Engineer: The target, a putative phage tail assembly chaperone from the Vibrio harveyi group, presents greasy helical surfaces mixed with polar and charged side chains. How does a minibinder cover the former without burying the latter unpaired?

Target: MSDKTESKMQPIAIDENEALKILEGFAAKNEIIVPFVVNGQMLHEGIKFNVPLERYNKFLNDSQSGKQSMTATAKNFLIDIVDKEHKAFLIKSLQVKGVLNYFMERVTSEAQPNFGETLD

Starting binder: GDEEVREFYELLREEKREFNREINEFKRGNDDDDSEELEELELGLIFFLIRAKKELAVLLARGEDIEDYRREVKEQFRGIMRRLKRFRRRVSR

Folding the sequences together gives this model.
């Protein structure tokens, strides 16, 4: 995995802190609810995750550090952001093959700013 | 500026080639239960997509024209993800 750092600052526009606040306001959500559905069967109607920007950035940094496997990094992230009422269920569910990627794909698609798509 | 944008684009193209190569290697050679390794490859793509979209957001906030790069991330890497999911379903049969 590439260890590319962030791009250098541009000389124009707004300052970096203000830009980050604007980005936080576009598409990122603090609370994400993910229904758990397997083969058409609903195993849980909605597992809640709370993922503020600093938690998301910590995940990105951990994923690049090489100190843990990608699997461990992803599990720690989900367990760290899941609502306490669902934590035990999530931990047990993550023991099943494929469940980690199920939640990672759905949580990160909602937690990321969605800047490249025009909303109609 | 422009140099950072081009370096990011070249990184995207290199990672795209690498993921496609790895999928082709699994497609050609794996008869055993490689479902765990395919899940790790899928997770790696998820990680890369997360990082790529973050980098695009930074470039956009700085006023760069990112439309070509946004389209590349969306269209090409989604295609790679679909290939992985189809292939993983075949292996898990």
């Amino acid at each position: 995995m590439s260890d590319k750092t962030e791009s250098k600052m541009q000389p124009i526009a707004i300052d970096e802190n203000e830009a980050l606040k604007i980005l936080e306001g576009f598409a990122a959500k603090n609370e994400i609810i993910v229904p758990f559905v397997v083969n058409g069967q609903m195993l849980h109607e909605g597992i809640k995750f709370n993922v503020p920007l600093e938690r998301y950035n910590k995940f990105l940094n951990d994923s690049q550090s090489g100190k843990q496997s990608m699997t461990a990094t992803a599990k720690n992230f989900l367990i760290d952001i899941v609502d306490k009422e669902h934590k035990a269920f999530l931990i047990k569910s993550l023991q099943v093959k494929g469940v980690l990627n199920y939640f990672m794909e759905r949580v990160t698609s909602e937690a990321q700013p969605n800047f490249g798509e025009t909303l109609d | 500026g422009d140099e950072e944008v081009r370096e990011f684009y070249e990184l995207l193209r290199e990672e795209k080639r690498e993921f496609n190569r790895e999928i082709n290697e699994f497609k050609r050679g794996n008869d055993d239960d490689d479902s765990e390794e395919l899940e790790e490859l899928e997770l790696g793509l998820i990680f890369f997509l997360i990082r790529a979209k973050k980098e695009l957001a930074v470039l956009l906030a700085r006023g760069e024209d990112i439309e070509d790069y946004r389209r590349e991330v969306k269209e090409q890497f989604r295609g790679i993800m679909r290939r992985l999911k189809r292939f993983r379903r075949r292996v898990s049969r």

Analyst: All structures and outcomes here are model predictions, not measurements. Each variant edits the incumbent, the best binder so far.

Engineer: Take D34L, in a loop, with V58I, in helix 2. Neither original steadily touches the target. Is the predicted effect on affinity positive, negative or null?

Analyst: Positive, and both are kept. I58 grazes target L23, while L34 touches nothing steadily. The pose shifts, and binder R13 and K16 form salt bridges to target E117 and E105. Neither edit can be credited alone.

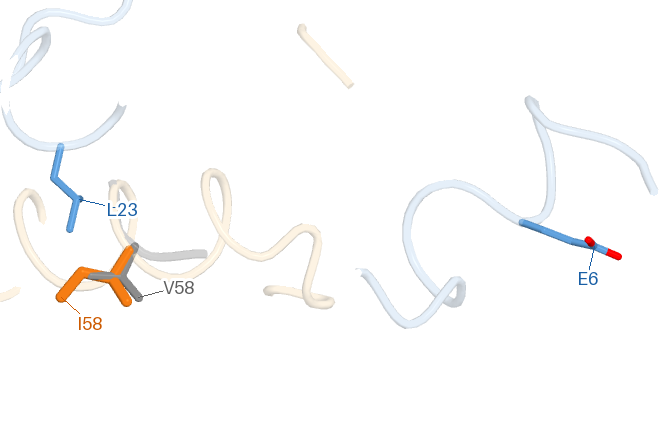
V58I near target E6 and L23, with the old side chain gray, the new orange and target residues blue. Only one of the repeated predictions is pictured each time, with dashes for its possible hydrogen bonds; the description keeps to bonds found in a majority of the models.

Engineer: I50 rests against target F59 and T108. Is I50A predicted to be favourable or unfavourable?

Analyst: Strongly favourable, so it stays. Alanine keeps the T108 contact, and binder I46 reaches target M104. A smaller side chain probably lets helix 2 sit closer.

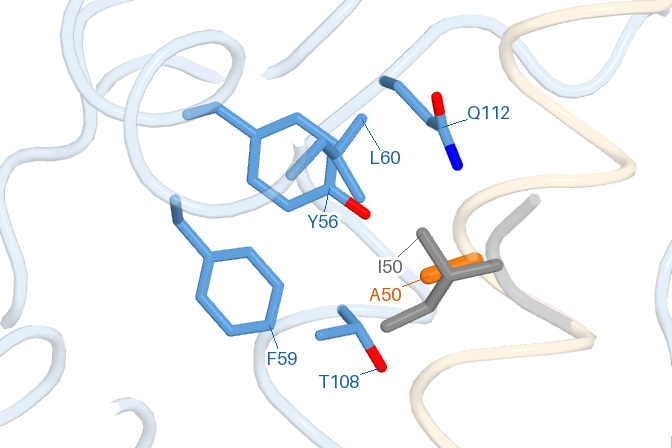
I50A beside target F59, T108 and Q112.

Engineer: E40 hydrogen-bonds to target T71, and A50 touches target T108. Does E40F with A50M reduce predicted affinity?

Analyst: Yes, sharply. F40 cannot make those bonds. M50 adds contacts with target Y56, F59 and L60, yet binder helix 1 loses contacts. Crowding at 50 is plausible, though not isolated.

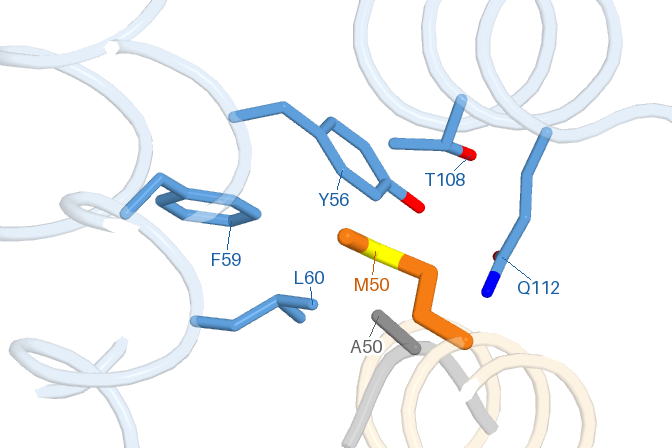
A50M among target Y56, F59, L60 and T108.

Engineer: R62 has no steady partner. Does R62L bring stronger predicted binding?

Analyst: No, it weakens. Leucine only brushes target I14, and the pose moves, separating binder Y9 from target N114, E117 and L119. The local contacts don't explain that movement.

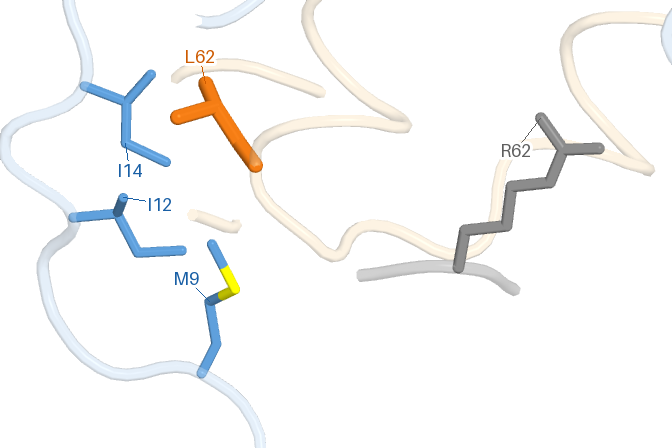
R62L near target M9, I12 and I14, with the old binder superposed on the new pose.

Engineer: E39 hydrogen-bonds to the backbone of target G98, and G44 skims target M70. What is the predicted effect of E39D with G44A?

Analyst: Null, so the incumbent stands. D39 trades that bond for one from its own backbone to target N101, and A44 settles against M70.

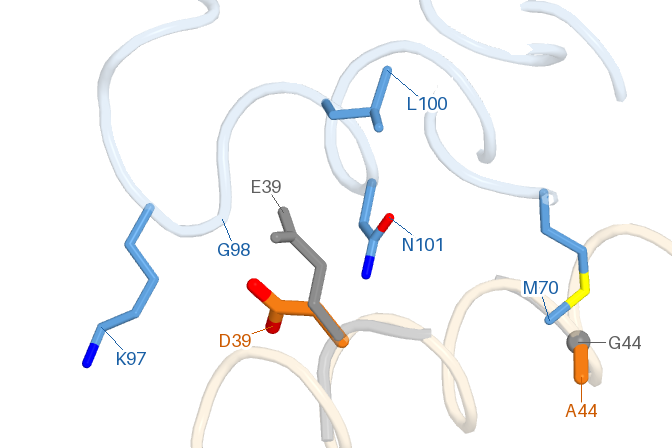
E39D and G44A near target M70, G98 and N101.

Engineer: Is E39D alone, at that G98 contact, predicted to be favourable?

Analyst: It looks neutral. The same trade occurs, suggesting either bond serves and that G44A adds little.

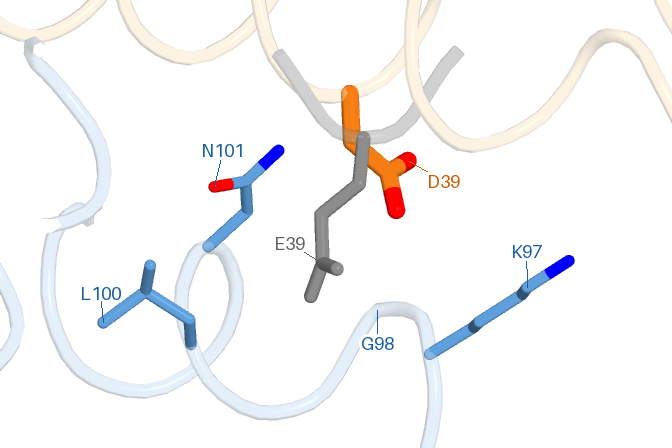
E39D beside target K97, G98 and N101.

Engineer: D2, in helix 1, has no lasting target contact. Does D2R reduce predicted affinity?

Analyst: No, it leaves it about as is. Arginine finds no partner either. Binder K16 loses its salt bridge to target D120, so that bridge seems dispensable.

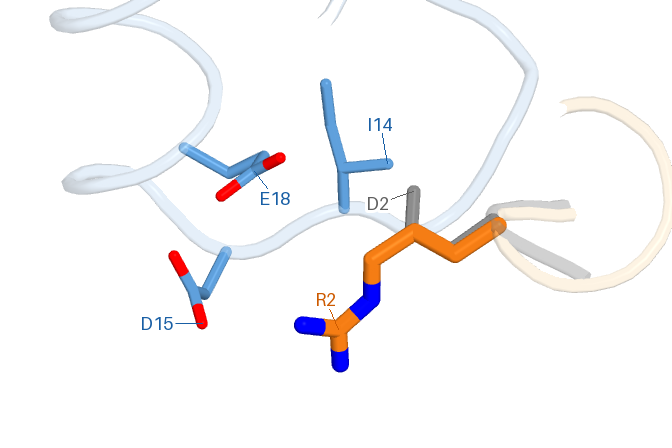
D2R near target I14, D15 and E18.

Engineer: E40 and E42 hydrogen-bond to target T71 and N101, respectively. Does E40Q with E42F strengthen modelled binding?

Analyst: No, it weakens. Q40 lies against target M70 and F42 against N101, but those hydrogen bonds vanish. Packing may not repay their loss.

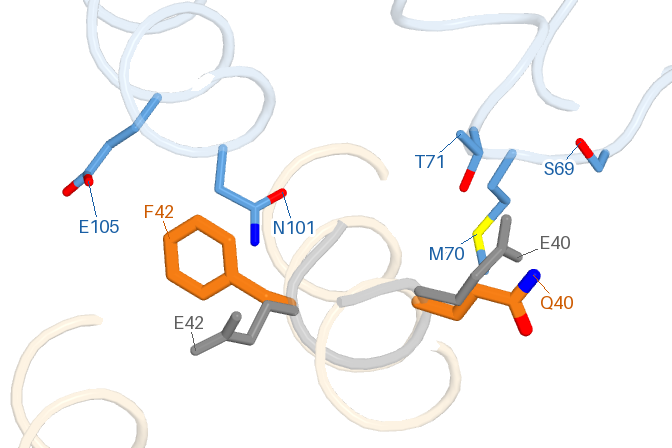
E40Q and E42F near target M70, T71 and N101.

Engineer: R51 hydrogen-bonds to target L60 and Q64, and K54 to target N57. What is the predicted effect of R51Y with K54F?

Analyst: Positive, and both carry forward. Y51 lies against L60 and Q64, while F54 nestles among target L20, L53, Y56, N57, L60 and Q112. Covering this largely hydrophobic patch probably outweighs the lost bonds.

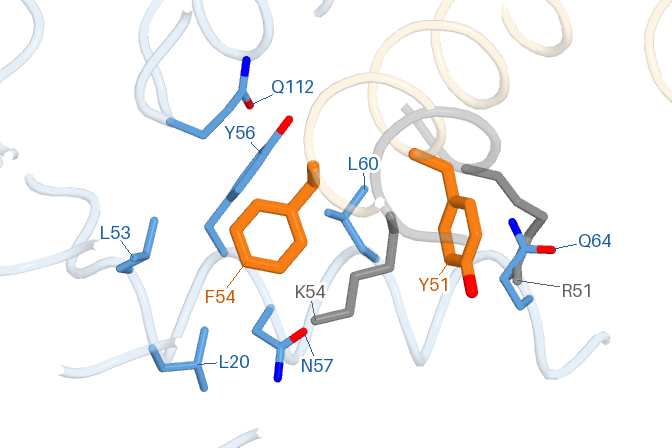
R51Y and K54F among target L20, L53, Y56, L60 and Q64.

Engineer: D32 grazes target K97. K53 hydrogen-bonds to the backbone of target T108 and touches target Q112 and L119. Is D32L with K53R predicted to be favourable?

Analyst: It looks neutral, so neither is kept. L32 has no steady partner. R53 loses the bond but retains the packing, so the bond appears optional.

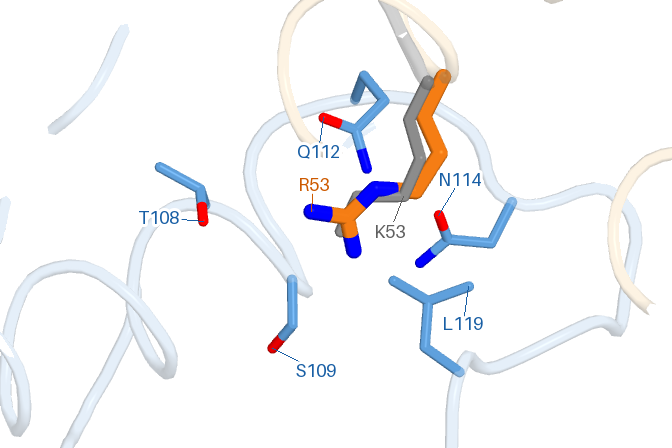
K53R beside target T108, Q112 and L119.

Engineer: L34 has no partner, and R62 now touches target A19 and hydrogen-bonds to the backbone of target I14. Does L34I with R62L reduce predicted affinity?

Analyst: No, it stays level. I34 remains unengaged, while L62 contacts target I14, E18 and A19, perhaps offsetting the lost bond. The cost of R62L seems to depend on its surroundings.

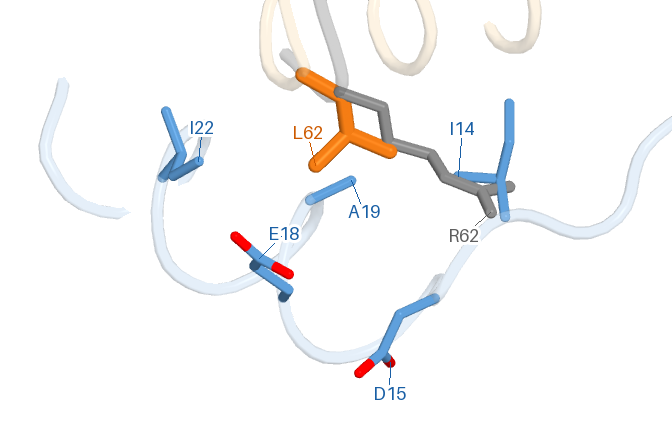
R62L beside target I14, E18 and A19.

Engineer: A57 touches target L23 and F115, and I58 touches target A19, L20 and L23. Does A57R with I58L bring stronger predicted binding?

Analyst: No, it weakens. The pose shifts, leaving R57 against F115 and L58 just reaching it. Either edit could spoil the close fit around L23.

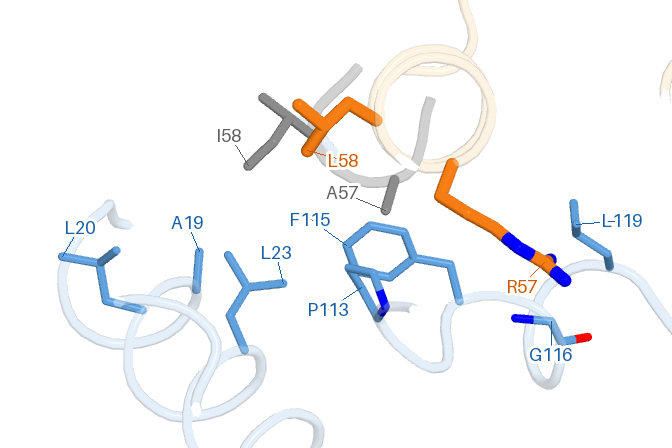
A57R and I58L near target A19, L20, L23 and F115.

Engineer: L49 and K53 both lean on target L119. What is the predicted effect of L49F with K53H?

Analyst: Negative. F49 has no steady contact, and H53 hydrogen-bonds to target Q112 but leaves L119, as does binder Y9. Uncovering that leucine is a likely cost.

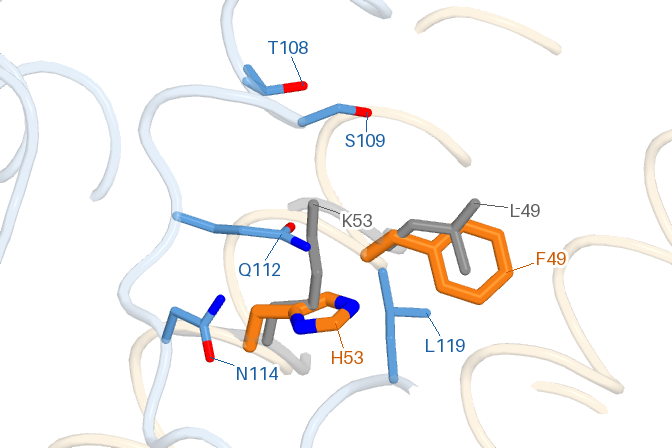
L49F and K53H near target Q112 and L119.

Engineer: F54 fills the patch around target L20, L53 and Y56. Is F54K predicted to be favourable or unfavourable?

Analyst: Unfavourable. Lysine regains its bond to target N57 and still touches target L60, but abandons the rest. With Y51 unchanged, this isolates the value of F54, probably its hydrophobic coverage.

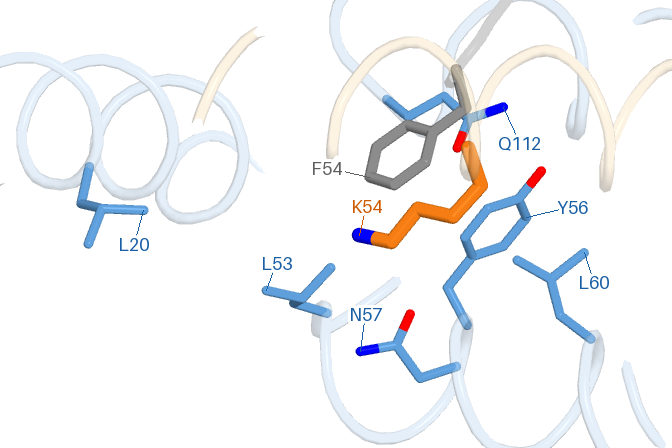
F54K among target L20, L53, Y56, N57 and L60.

Engineer: Y9 spans target E117, T118 and L119, and R62 bonds to target I14. Does Y9V with R62L reduce predicted affinity?

Analyst: Yes. V9 reaches only L119, which binder R13 and L49 release. L62 still touches target I14 and A19. Since this incumbent tolerates R62L alongside L34I, the lost ring is the likelier cause.

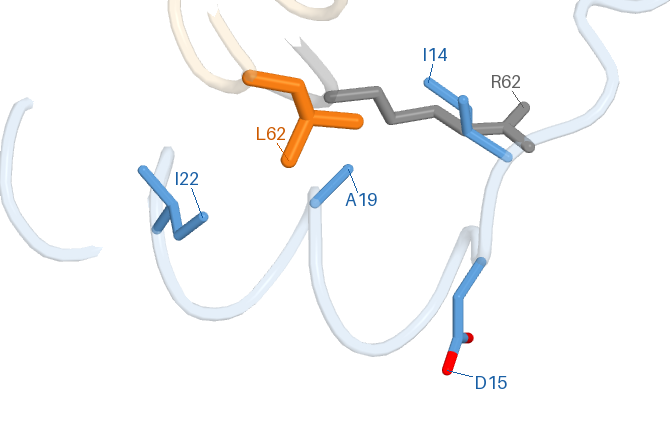
R62L near target I14, A19 and I22.

Engineer: K16 forms salt bridges with target E105 and D120, and E40 bonds to target T71. Does K16L with E40K strengthen modelled binding?

Analyst: No, it weakens greatly. L16 touches E105 without balancing its charge, K40 merely brushes target M70, and the pose shifts. Either lost polar anchor could be responsible.

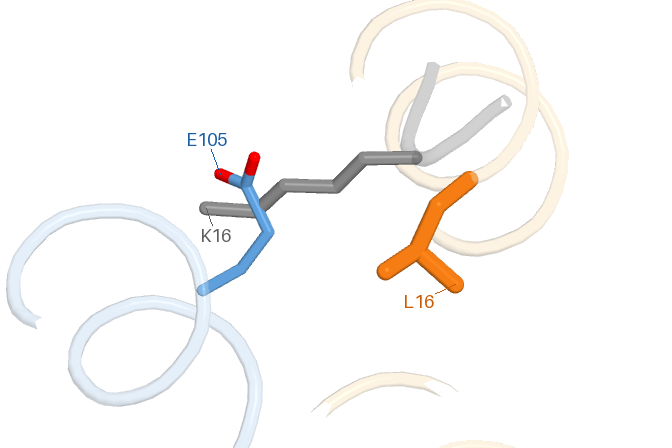
K16L beside target E105, with the old binder superposed on the new pose.

Engineer: R6 touches target E117, and K53 contacts target T108, Q112 and L119. What is the predicted effect of R6Y with K53M?

Analyst: Negative. Y6 finds no partner. M53 lies against target Q112, F115 and L119 without the T108 bond, and binder E39 loses its hydrogen bonds. Losing a positive charge near E117 may matter, but the cause is unresolved.

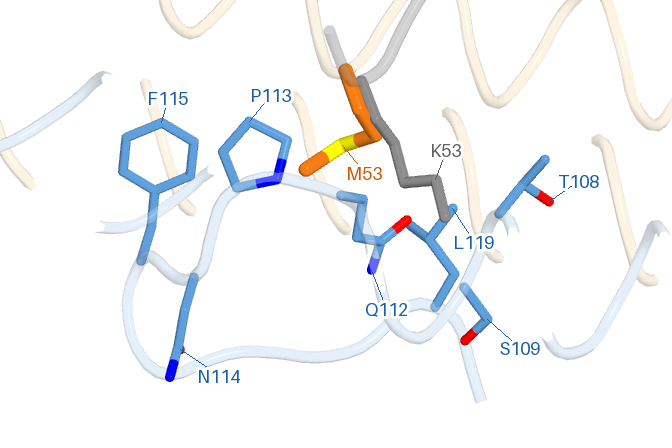
K53M beside target T108, Q112, F115 and L119.

Engineer: Which design comes out best?

Analyst: The one carrying D34L, I50A, R51Y, K54F and V58I. It is predicted to bind far better than the start, with a confidently modelled interface.

Final binder: GDEEVREFYELLREEKREFNREINEFKRGNDDDLSEELEELELGLIFFLAYAKFELAILLARGEDIEDYRREVKEQFRGIMRRLKRFRRRVSR

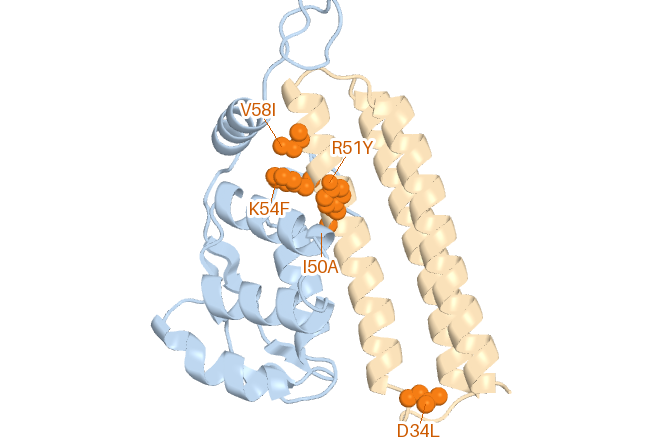
The final complex, with the target pale blue, the binder pale orange and changed side chains as orange spheres.

Engineer: What does this target want from a binder?

Analyst: The predictions favor a hydrophobic face on helix 2. Binder L43, I46 and F47, never edited here, cover the region around target M70 and M104. Position 50 should be small and 54 aromatic, with Y51 alongside. Binder A57 and I58 fit against target L23.

Binder Y9, L12, L49 and the long side chain at 53 cover target L119. Positive charges at binder 13 and 16 pair with target E117 and E105, and binder E40 bonds to target T71, though paired edits leave individual contributions uncertain.

The predictions argue against bulk at 50, lysine at 54, and edits that strip those polar anchors or uncover target L119. Extra contacts at one position may not help if the rest of the interface loosens.